# A nanobody against a bacterial biotin/lipoyl attachment domain

The starting design is a nanobody (VHH) that lays its CDR3 loop along a strand of its target, a bacterial biotin/lipoyl attachment domain-containing protein. All structures and binding outcomes described here are computed, not measured.

Target sequence: MAQFTVVLPQYGMGMQDGEIVKWLKGPGDKVEEGENLVEVEAAKTTVEVPSPVSGTLLQIVAQEGETVDVRAPIAVIETG

Starting binder: EVQLVESGGGVVQPGGSLRLSCAASGFTFSDYDMYWYRQAAGIERELIASISDSGRAHYVDSVKGRFTISRDNSENTMYLQMNSLRAEDTGLYYCTAGDASDLNADYIQFAYWGQGTLVTVSS

Computed backbone of the complex, before any changes:
């Protein structure tokens, strides 16, 4: 069993944070590597954050409407 | 060898406080983001708080306003101050670390799950 903590990546130079707009998956859902997990608004642009691994979404850490920093945890995924 | 050792758990009444410590060795502590997880019986581990290498903290909703994460890089130690404890906070508390030097990283994988420190909140 391995847990992967998904963090908010830096999408652009100077990006410091982003707002969680909408979760596309919920706890208990199976996810594939590259499958979009969540929509985030940063620097007036909406981007979708893909899952970095295949597994099961265990925990949504950052809720819709929350502003989170780059490298802050947003979700936990379990593989294996 | 990387070591993370949790301490400070105990038995407290609802409304009480505890301060947990996570002593780290075997890596450059100041280069790492640090995390607290907890696990209640029969439940998967859940992340509850994080603190970046520069000291910026984030919390899940269930602990916001009650718990405070902090770090002392000169002592290679992270802390969790837990106030207004509730029965739902009962569980094993674990710490872990993630390399903060890769700003493009999109996940952290934890290799170490020690024994944790037990917090019991009972009336």
């Amino acid at each position: 069993m391995a847990q992967f903590t998904v963090v908010l990546p830096q999408y652009g130079m100077g990006m410091q944070d982003g707002e969680i707009v909408k979760w596309l998956k919920g706890p208990g859902d199976k996810v594939e590597e590259g499958e979009n997990l969540v929509e985030v608004e940063a620097a007036k642009t909406t981007v979708e954050v893909p899952s970095p691994v295949s597994g099961t979404l265990l925990q949504i850490v950052a809720q819709e409407g929350e502003t989170v920093d780059v490298r802050a945890p947003i979700a936990v995924i379990e593989t294996g | 060898e990387v070591q993370l050792v949790e301490s400070g758990g105990g038995v407290v009444q609802p409304g009480g406080s505890l301060r947990l410590s996570c002593a780290a060795s075997g890596f450059t502590f100041s280069d790492y983001d640090m995390y607290w997880y907890r696990q209640a019986a029969g439940i998967e581990r859940e992340l509850i708080a994080s603190i970046s290498d520069s000291g910026r903290a984030h919390y899940v909703d269930s602990v916001k306003g009650r718990f405070t994460i902090s770090r002392d890089n000169s002592e290679n130690t992270m802390y969790l101050q837990m106030n207004s404890l509730r029965a739902e906070d009962t569980g094993l508390y674990y710490c872990t670390a993630g390399d903060a030097s890769d700003l493009n990283a999109d996940y952290i994988q934890f290799a170490y799950w020690g024994q944790g420190t037990l917090v019991t909140v009972s009336s």

Numbering runs sequentially along each chain and follows no antibody scheme. In CDR3, binder Asp106 and Ile108 form backbone-to-backbone hydrogen bonds with target Val7 and Thr5, respectively. Around them, binder Tyr107 and Gln109 rest against target Phe4, and binder Phe110 covers target Thr5.

Nearby, a target loop presents Arg71 and Pro73. The arginine forms salt bridges with binder Asp33 and Asp53 and touches binder Leu103, while the proline sits against binder Tyr35, Leu47 and Ser50. Further salt bridges join binder Arg56 to target Asp69 and binder Lys64 to target Glu66.

Each step is compared with the reference, the best design up to that point.

## Step 1: F110Y

With F110Y introduced, the predicted affinity of the binder for the target falls sharply. Phe110 in CDR3 lies against target Thr5, whereas the tyrosine variant cannot be placed reliably on the target. The only addition is a hydroxyl, so the tip of the ring may lack room or a partner for a polar group. Phenylalanine stays.

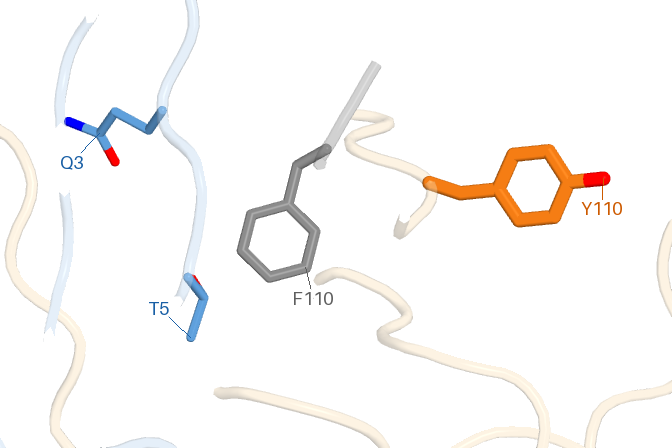
F110Y is laid onto the earlier design's pose, with the old side chain gray, the new one orange, and target Gln3 and Thr5 blue. Throughout, dashed lines are the polar contacts of just the one model drawn; the description keeps to bonds found in a majority of the models.

## Step 2: D53L, D106M and Q109E

The D53L, D106M and Q109E variant will presumably bind on par with the reference. In CDR2, Leu53 gives up the salt bridge to target Arg71. In CDR3, Met106 adds target Pro50 to the aspartate's contacts, and Glu109 meets target Phe4 as the glutamine does. Binder Val60 and Ala100 also settle against target Val61 and Arg71, respectively. New packing may offset the lost charge pair, and the reference is unchanged.

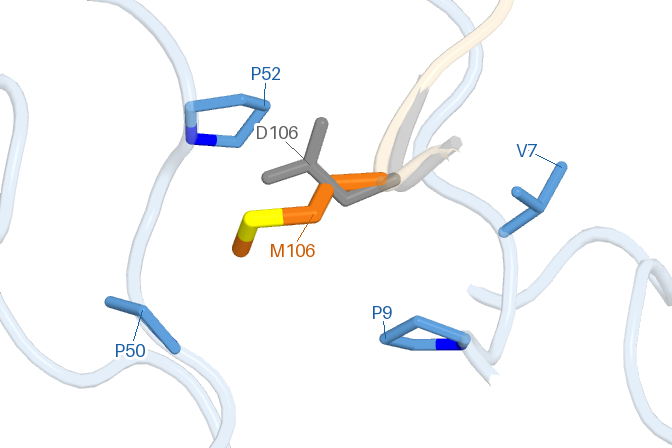
D106M is shown with target Val7, Pro9, Pro50 and Pro52.

## Step 3: D106M

For D106M alone, the model expects binding to rise. The backbone bond to target Val7 persists, while the side chain shifts from target Pro9 to Pro50 and Pro52. These nonpolar rings probably suit a flexible thioether better than a carboxylate, which is costly to strip of water. By implication, one or both companion swaps cancel this benefit in step 2. The D106M variant becomes the reference.

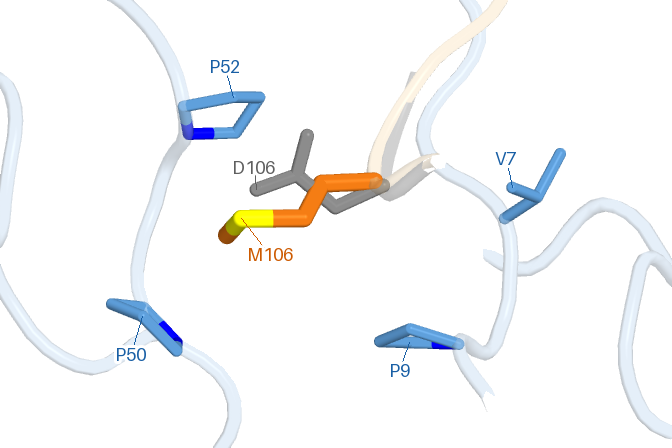
The single swap D106M appears beside target Val7, Pro9, Pro50 and Pro52.

## Step 4: H58Q

With H58Q introduced, computed affinity holds steady. His58 in CDR2 leans on target Val68 and Ala72 and hydrogen-bonds to target Asp69. Glutamine replaces these contacts with a hydrogen bond to the backbone of target Pro73. The two arrangements appear to be worth about the same, and histidine is retained.

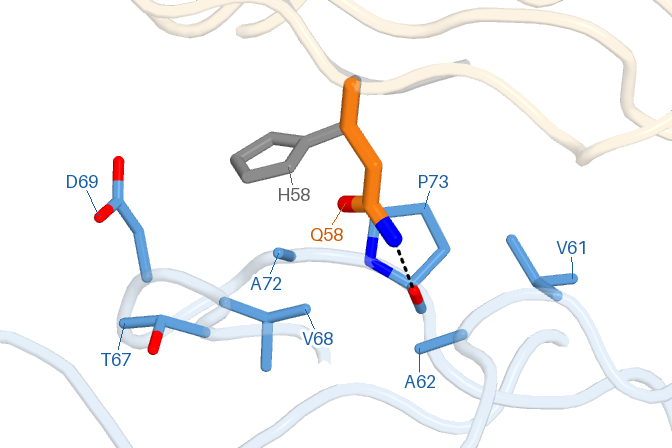
H58Q is shown among target Val61, Ala62, Thr67, Val68, Asp69, Ala72 and Pro73.

## Step 5: Y35E, S50I and L103F

The Y35E, S50I and L103F variant is predicted to bind far more weakly than the reference. Beforehand, binder Tyr35 and Ser50 touch target Pro73, while binder Leu103 fits against target Gln10, Val70 and Arg71 and pairs backbones with that glutamine. Afterwards, no dependable complex emerges. A charge beside the proline or crowding by the larger side chains could be responsible, but the swaps cannot be separated. None is kept.

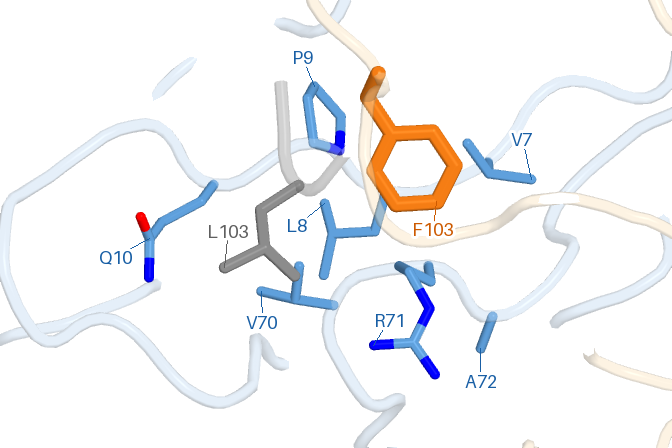
L103F is laid onto the earlier pose beside target Val7, Leu8, Pro9, Gln10, Val70, Arg71 and Ala72.

## Step 6: L103K, Y107E and Q109A

For L103K, Y107E and Q109A together, the model expects binding to fall steeply. In the reference, Leu103 adjoins target Arg71, Tyr107 spans target Phe4 and Pro52, and Gln109 also meets that phenylalanine. The variant's position on the target is uncertain. Plausibly, lysine repels the arginine, glutamate puts charge on nonpolar rings, and alanine is too short to pack well. The set is dropped.

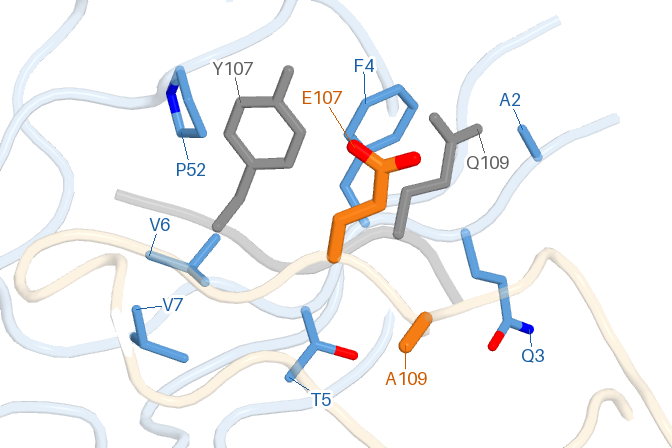
Y107E and Q109A are overlaid on the earlier pose, with target Ala2 through Val7 and Pro52.

## Step 7: A100Q

With A100Q introduced, modelled affinity falls. Ala100 in CDR3 uses its backbone to hydrogen-bond to target Arg71. Glutamine keeps that bond, adds one to the arginine's backbone and packs against the residue as well. These richer contacts do not explain the decline, though immobilizing a long polar side chain may cost more than it returns. Alanine stays.

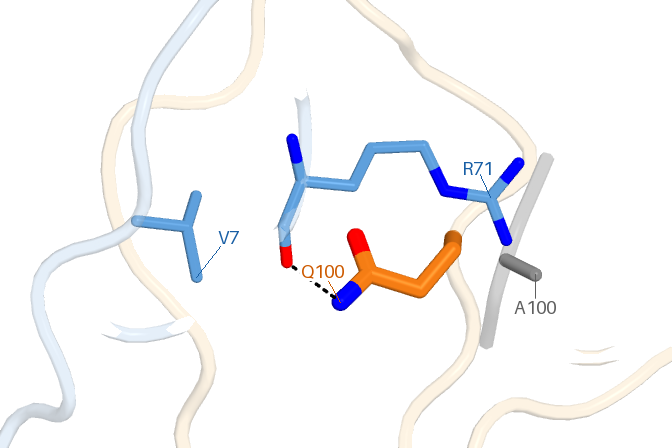
A100Q is shown with target Val7 and Arg71.

## Step 8: N104L, A105I and A111P

The N104L, A105I and A111P variant is expected to bind more weakly than the reference. Binder positions 104 and 105 only graze the target around Pro9, before and after, and position 111 makes no lasting contact in either form. Meanwhile, binder Met106 loses its packing on target Pro52. The added bulk or the proline may shift CDR3 without earning new contact. The reference stands.

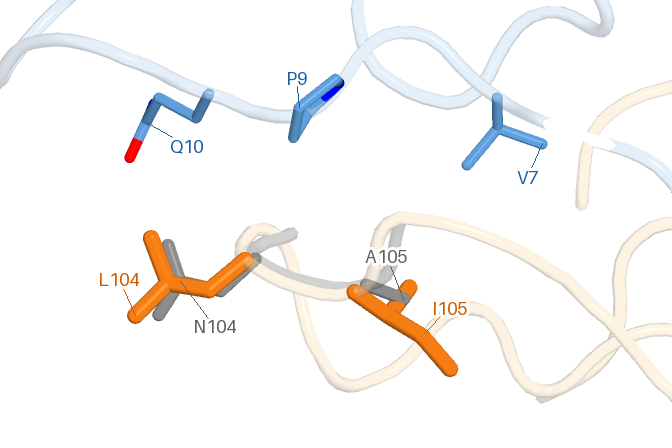
N104L and A105I appear with target Val7, Pro9 and Gln10.

## Step 9: G98D, N104S and M106P

For G98D, N104S and M106P together, the model expects binding to rise. Binder Gly98 has no stable partner on the target, but Asp98 forms a salt bridge with target Arg71. Binder Ser104 remains as peripheral as the asparagine. Binder Pro106 keeps the backbone bond to target Val7 and the contact with target Pro52, but loses target Pro50. The salt bridge is an attractive explanation, although this step does not isolate it. All three swaps enter the reference.

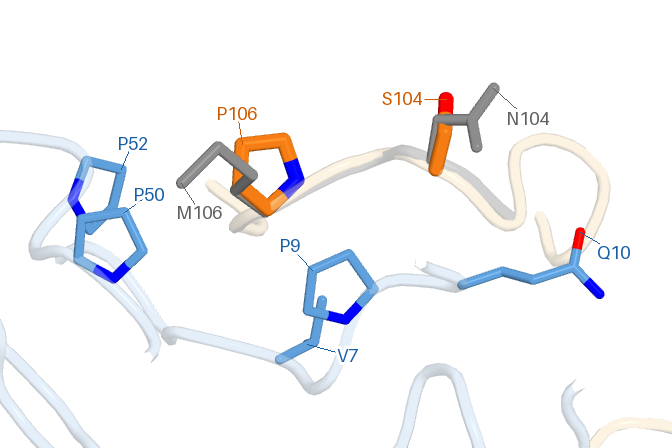
M106P and N104S are shown with target Val7, Pro9, Gln10, Pro50 and Pro52.

## Step 10: Y35N

With Y35N introduced, predicted affinity drops sharply. Tyr35 in CDR1 rests on target Pro73, and the asparagine variant finds no convincing binding position. Aromatic faces pair well with proline rings, and a short amide probably cannot supply that surface. This also fits step 5, where glutamate replaces the same ring. Tyrosine is kept.

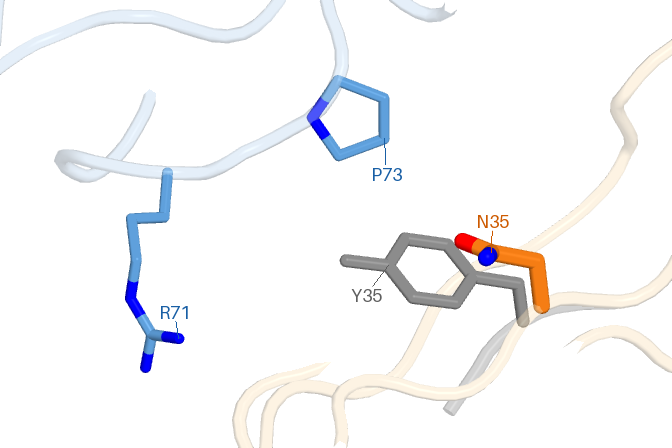
Y35N is shown with target Arg71 and Pro73.

## Step 11: L103Y

The L103Y variant is predicted to show weaker binding than the reference. Binder Leu103 nestles among target Gln10, Val70 and Arg71. Tyrosine retains only the arginine contact, and the backbone bond to target Gln10 disappears too. The site seems to suit a compact aliphatic group better than a long, rigid ring, so leucine stays.

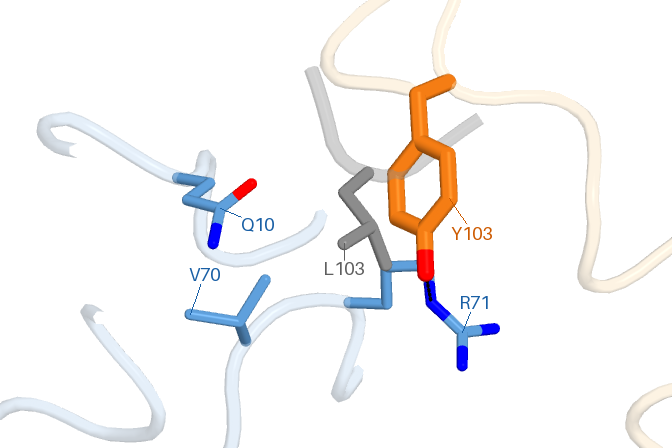
L103Y appears beside target Gln10, Val70 and Arg71.

## Step 12: P106M

For P106M, the model expects binding to rise. Methionine preserves the backbone bond to target Val7 and exchanges target Pro52 for Pro9 and Pro50, while binder His58 gains contact with target Val68. Reach and flexibility probably let methionine fit the target's prolines better than either proline or aspartate does. The gain in step 9 therefore seems to come from G98D, N104S or both. This variant, which retains those two swaps, becomes the reference.

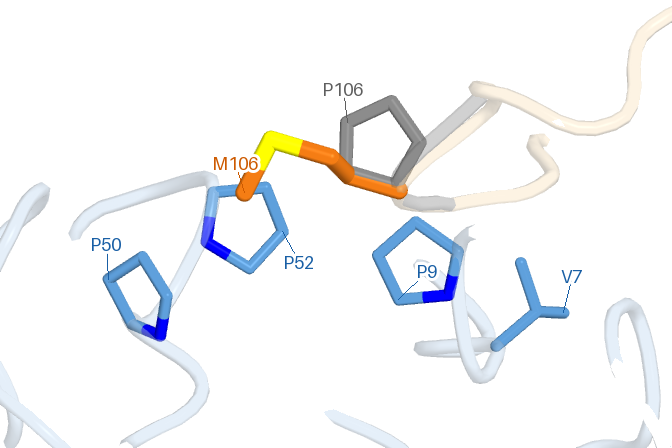
P106M is shown with target Val7, Pro9, Pro50 and Pro52.

## Step 13: R56K

With R56K introduced, computed affinity is about the same. Lysine maintains the CDR2 salt bridge to target Asp69 but lacks the arginine's packing on it, and binder Phe110 loses contact with target Thr5. Either positive side chain appears adequate here. Arginine remains in the reference.

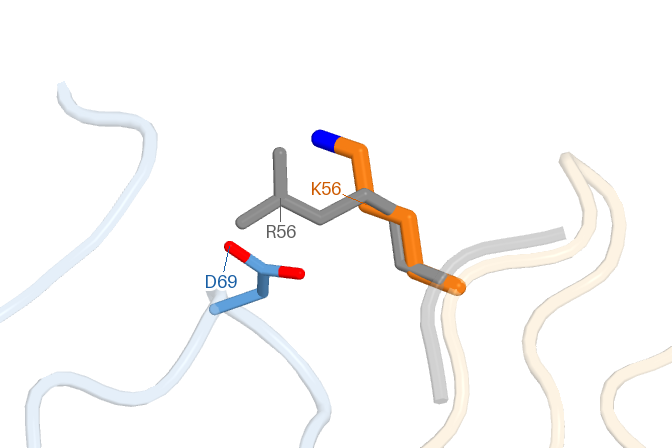
R56K is shown with target Asp69.

## Step 14: Y59I

The Y59I variant is expected to bind on par with the reference. Tyr59 in CDR2 merely brushes target Val61 and Glu66, and isoleucine makes no persistent contact. Next door, binder His58 trades target Val68 and Ala72 for packing on target Val61 and a hydrogen bond to target Glu66. As in step 4, this region seems to accept alternative arrangements. The swap is not carried forward.

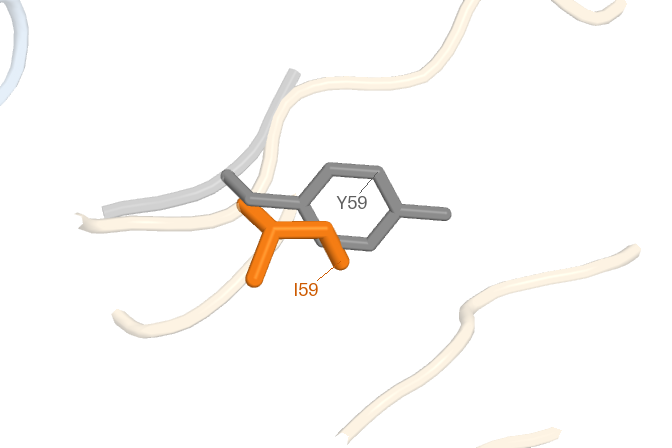
Y59I is shown with no target residue near enough to be drawn.

## Step 15: D33A, Y107G and I108R

For D33A, Y107G and I108R together, the model expects a large fall in binding. Binder Ala33 loses the salt bridge to target Arg71, and Gly107 gives up the tyrosine's packing on target Phe4 and Pro52. Binder Arg108 keeps the backbone bond to target Thr5, but leaves target Val7 and brings positive charge near target Arg71.

Binder Tyr35 also slips from target Pro73 to Thr5, and binder His58 from target Val68 and Ala72 to Glu66. Lost packing and poorer charge pairing probably both contribute, in unknown shares. The set is discarded.

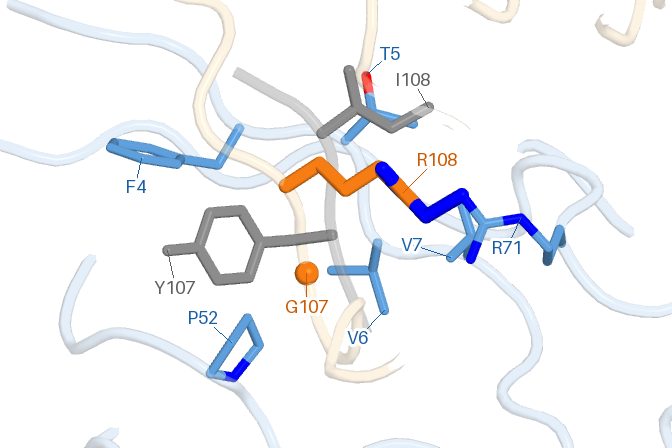
I108R and Y107G appear with target Phe4 through Val7, Pro52 and Arg71.

## Step 16: A100E

With A100E introduced, modelled affinity falls steeply. In the current reference, Ala100 only skims target Arg71, and glutamate does no more, so the contacts leave the loss unexplained. One possibility is repulsion within CDR3, which already carries Asp98, Asp99 and Asp102. Alanine is retained.

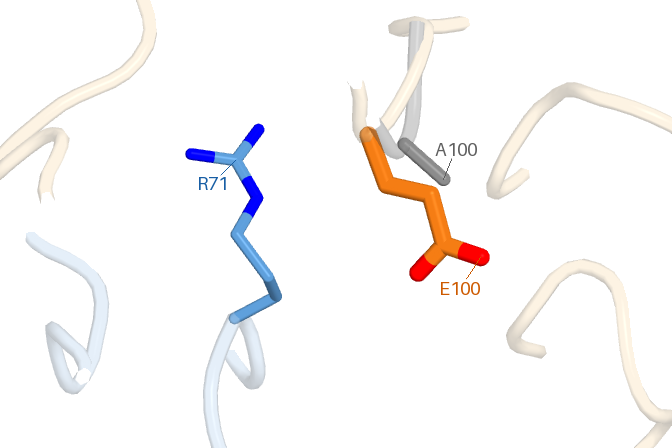
A100E is shown with target Arg71.

## Step 17: A100D

The A100D variant is predicted to bind far more weakly than the reference and is set aside. Aspartate turns the alanine's glancing contact with target Arg71 into a salt bridge, but binder His58 loses target Val68 and binder Met106 loses target Pro9. Glutamine, glutamate and aspartate all fare worse than alanine, which suggests that this loop position needs a small, uncharged residue. An arginine already paired with acids may have little to gain from another.

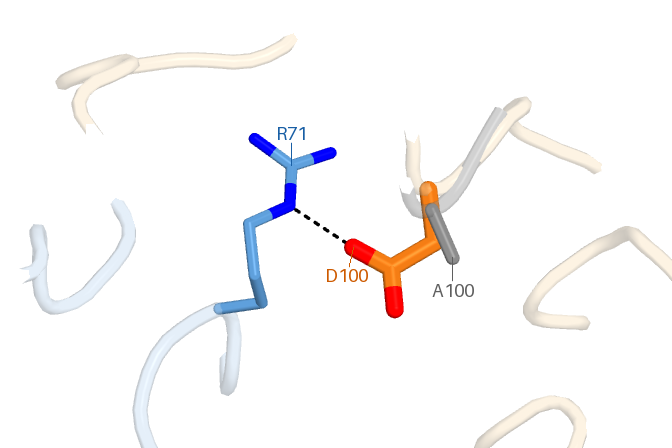
A100D appears beside target Arg71.

## Step 18: A105G

For A105G, the model expects binding to fall. Binder Ala105 lightly touches target Val7, Leu8, Pro9 and Arg71, whereas glycine grazes only the valine and the proline. Removing the methyl group may loosen the loop as well as shrink its surface. Since the set containing isoleucine also loses ground in step 8, alanine may be close to the preferred size, and it stays.

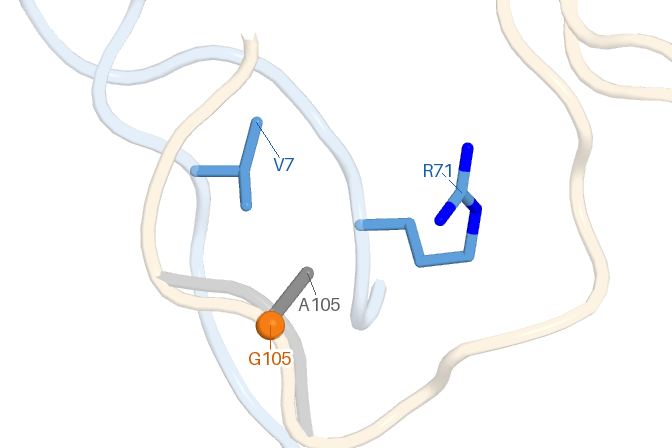
A105G is shown with target Val7 and Arg71.

## The final design: G98D, N104S and D106M

The best design overall is the reference from step 12. It differs from the start by G98D, N104S and D106M, all in CDR3. Its predicted binding is far stronger than that of the start, and its interface is modelled with confidence.

Final binder: EVQLVESGGGVVQPGGSLRLSCAASGFTFSDYDMYWYRQAAGIERELIASISDSGRAHYVDSVKGRFTISRDNSENTMYLQMNSLRAEDTGLYYCTADDASDLSAMYIQFAYWGQGTLVTVSS

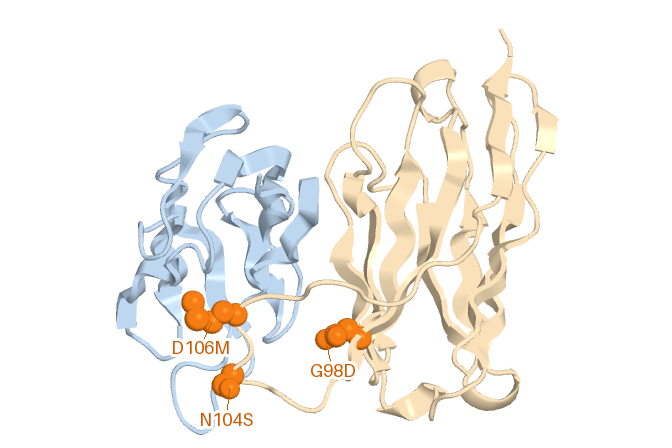
The whole final complex is shown with the target pale blue, the binder pale orange, and the side chains that differ from the start as orange spheres.

## What this target wants from a binder

The predictions favor a CDR3 that pairs its backbone with target Thr5, Val7 and Gln10 through binder positions 108, 106 and 103, and surrounds those bonds with largely nonpolar packing. Single swaps support a compact leucine at 103, a flexible methionine at 106 and phenylalanine rather than tyrosine at 110. Binder Tyr107 and Ile108 belong to the same surface, though they are tested only in combinations.

At the target loop, the predictions favor an aromatic ring at binder position 35 against target Pro73. Acids at binder positions 33 and 98 pair with target Arg71 in the best design, although neither is tested alone. CDR2 looks more tolerant: arginine or lysine at 56 serves target Asp69, and the swaps tried at binder positions 58 and 59 make little difference.

The predictions disfavor stripping rings from the binder's packing surface, adding charge to that surface, or bringing positive residues near target Arg71. They also favor keeping alanine at binder positions 100 and 105. An acid at 100 is especially to be avoided, even when it forms a salt bridge.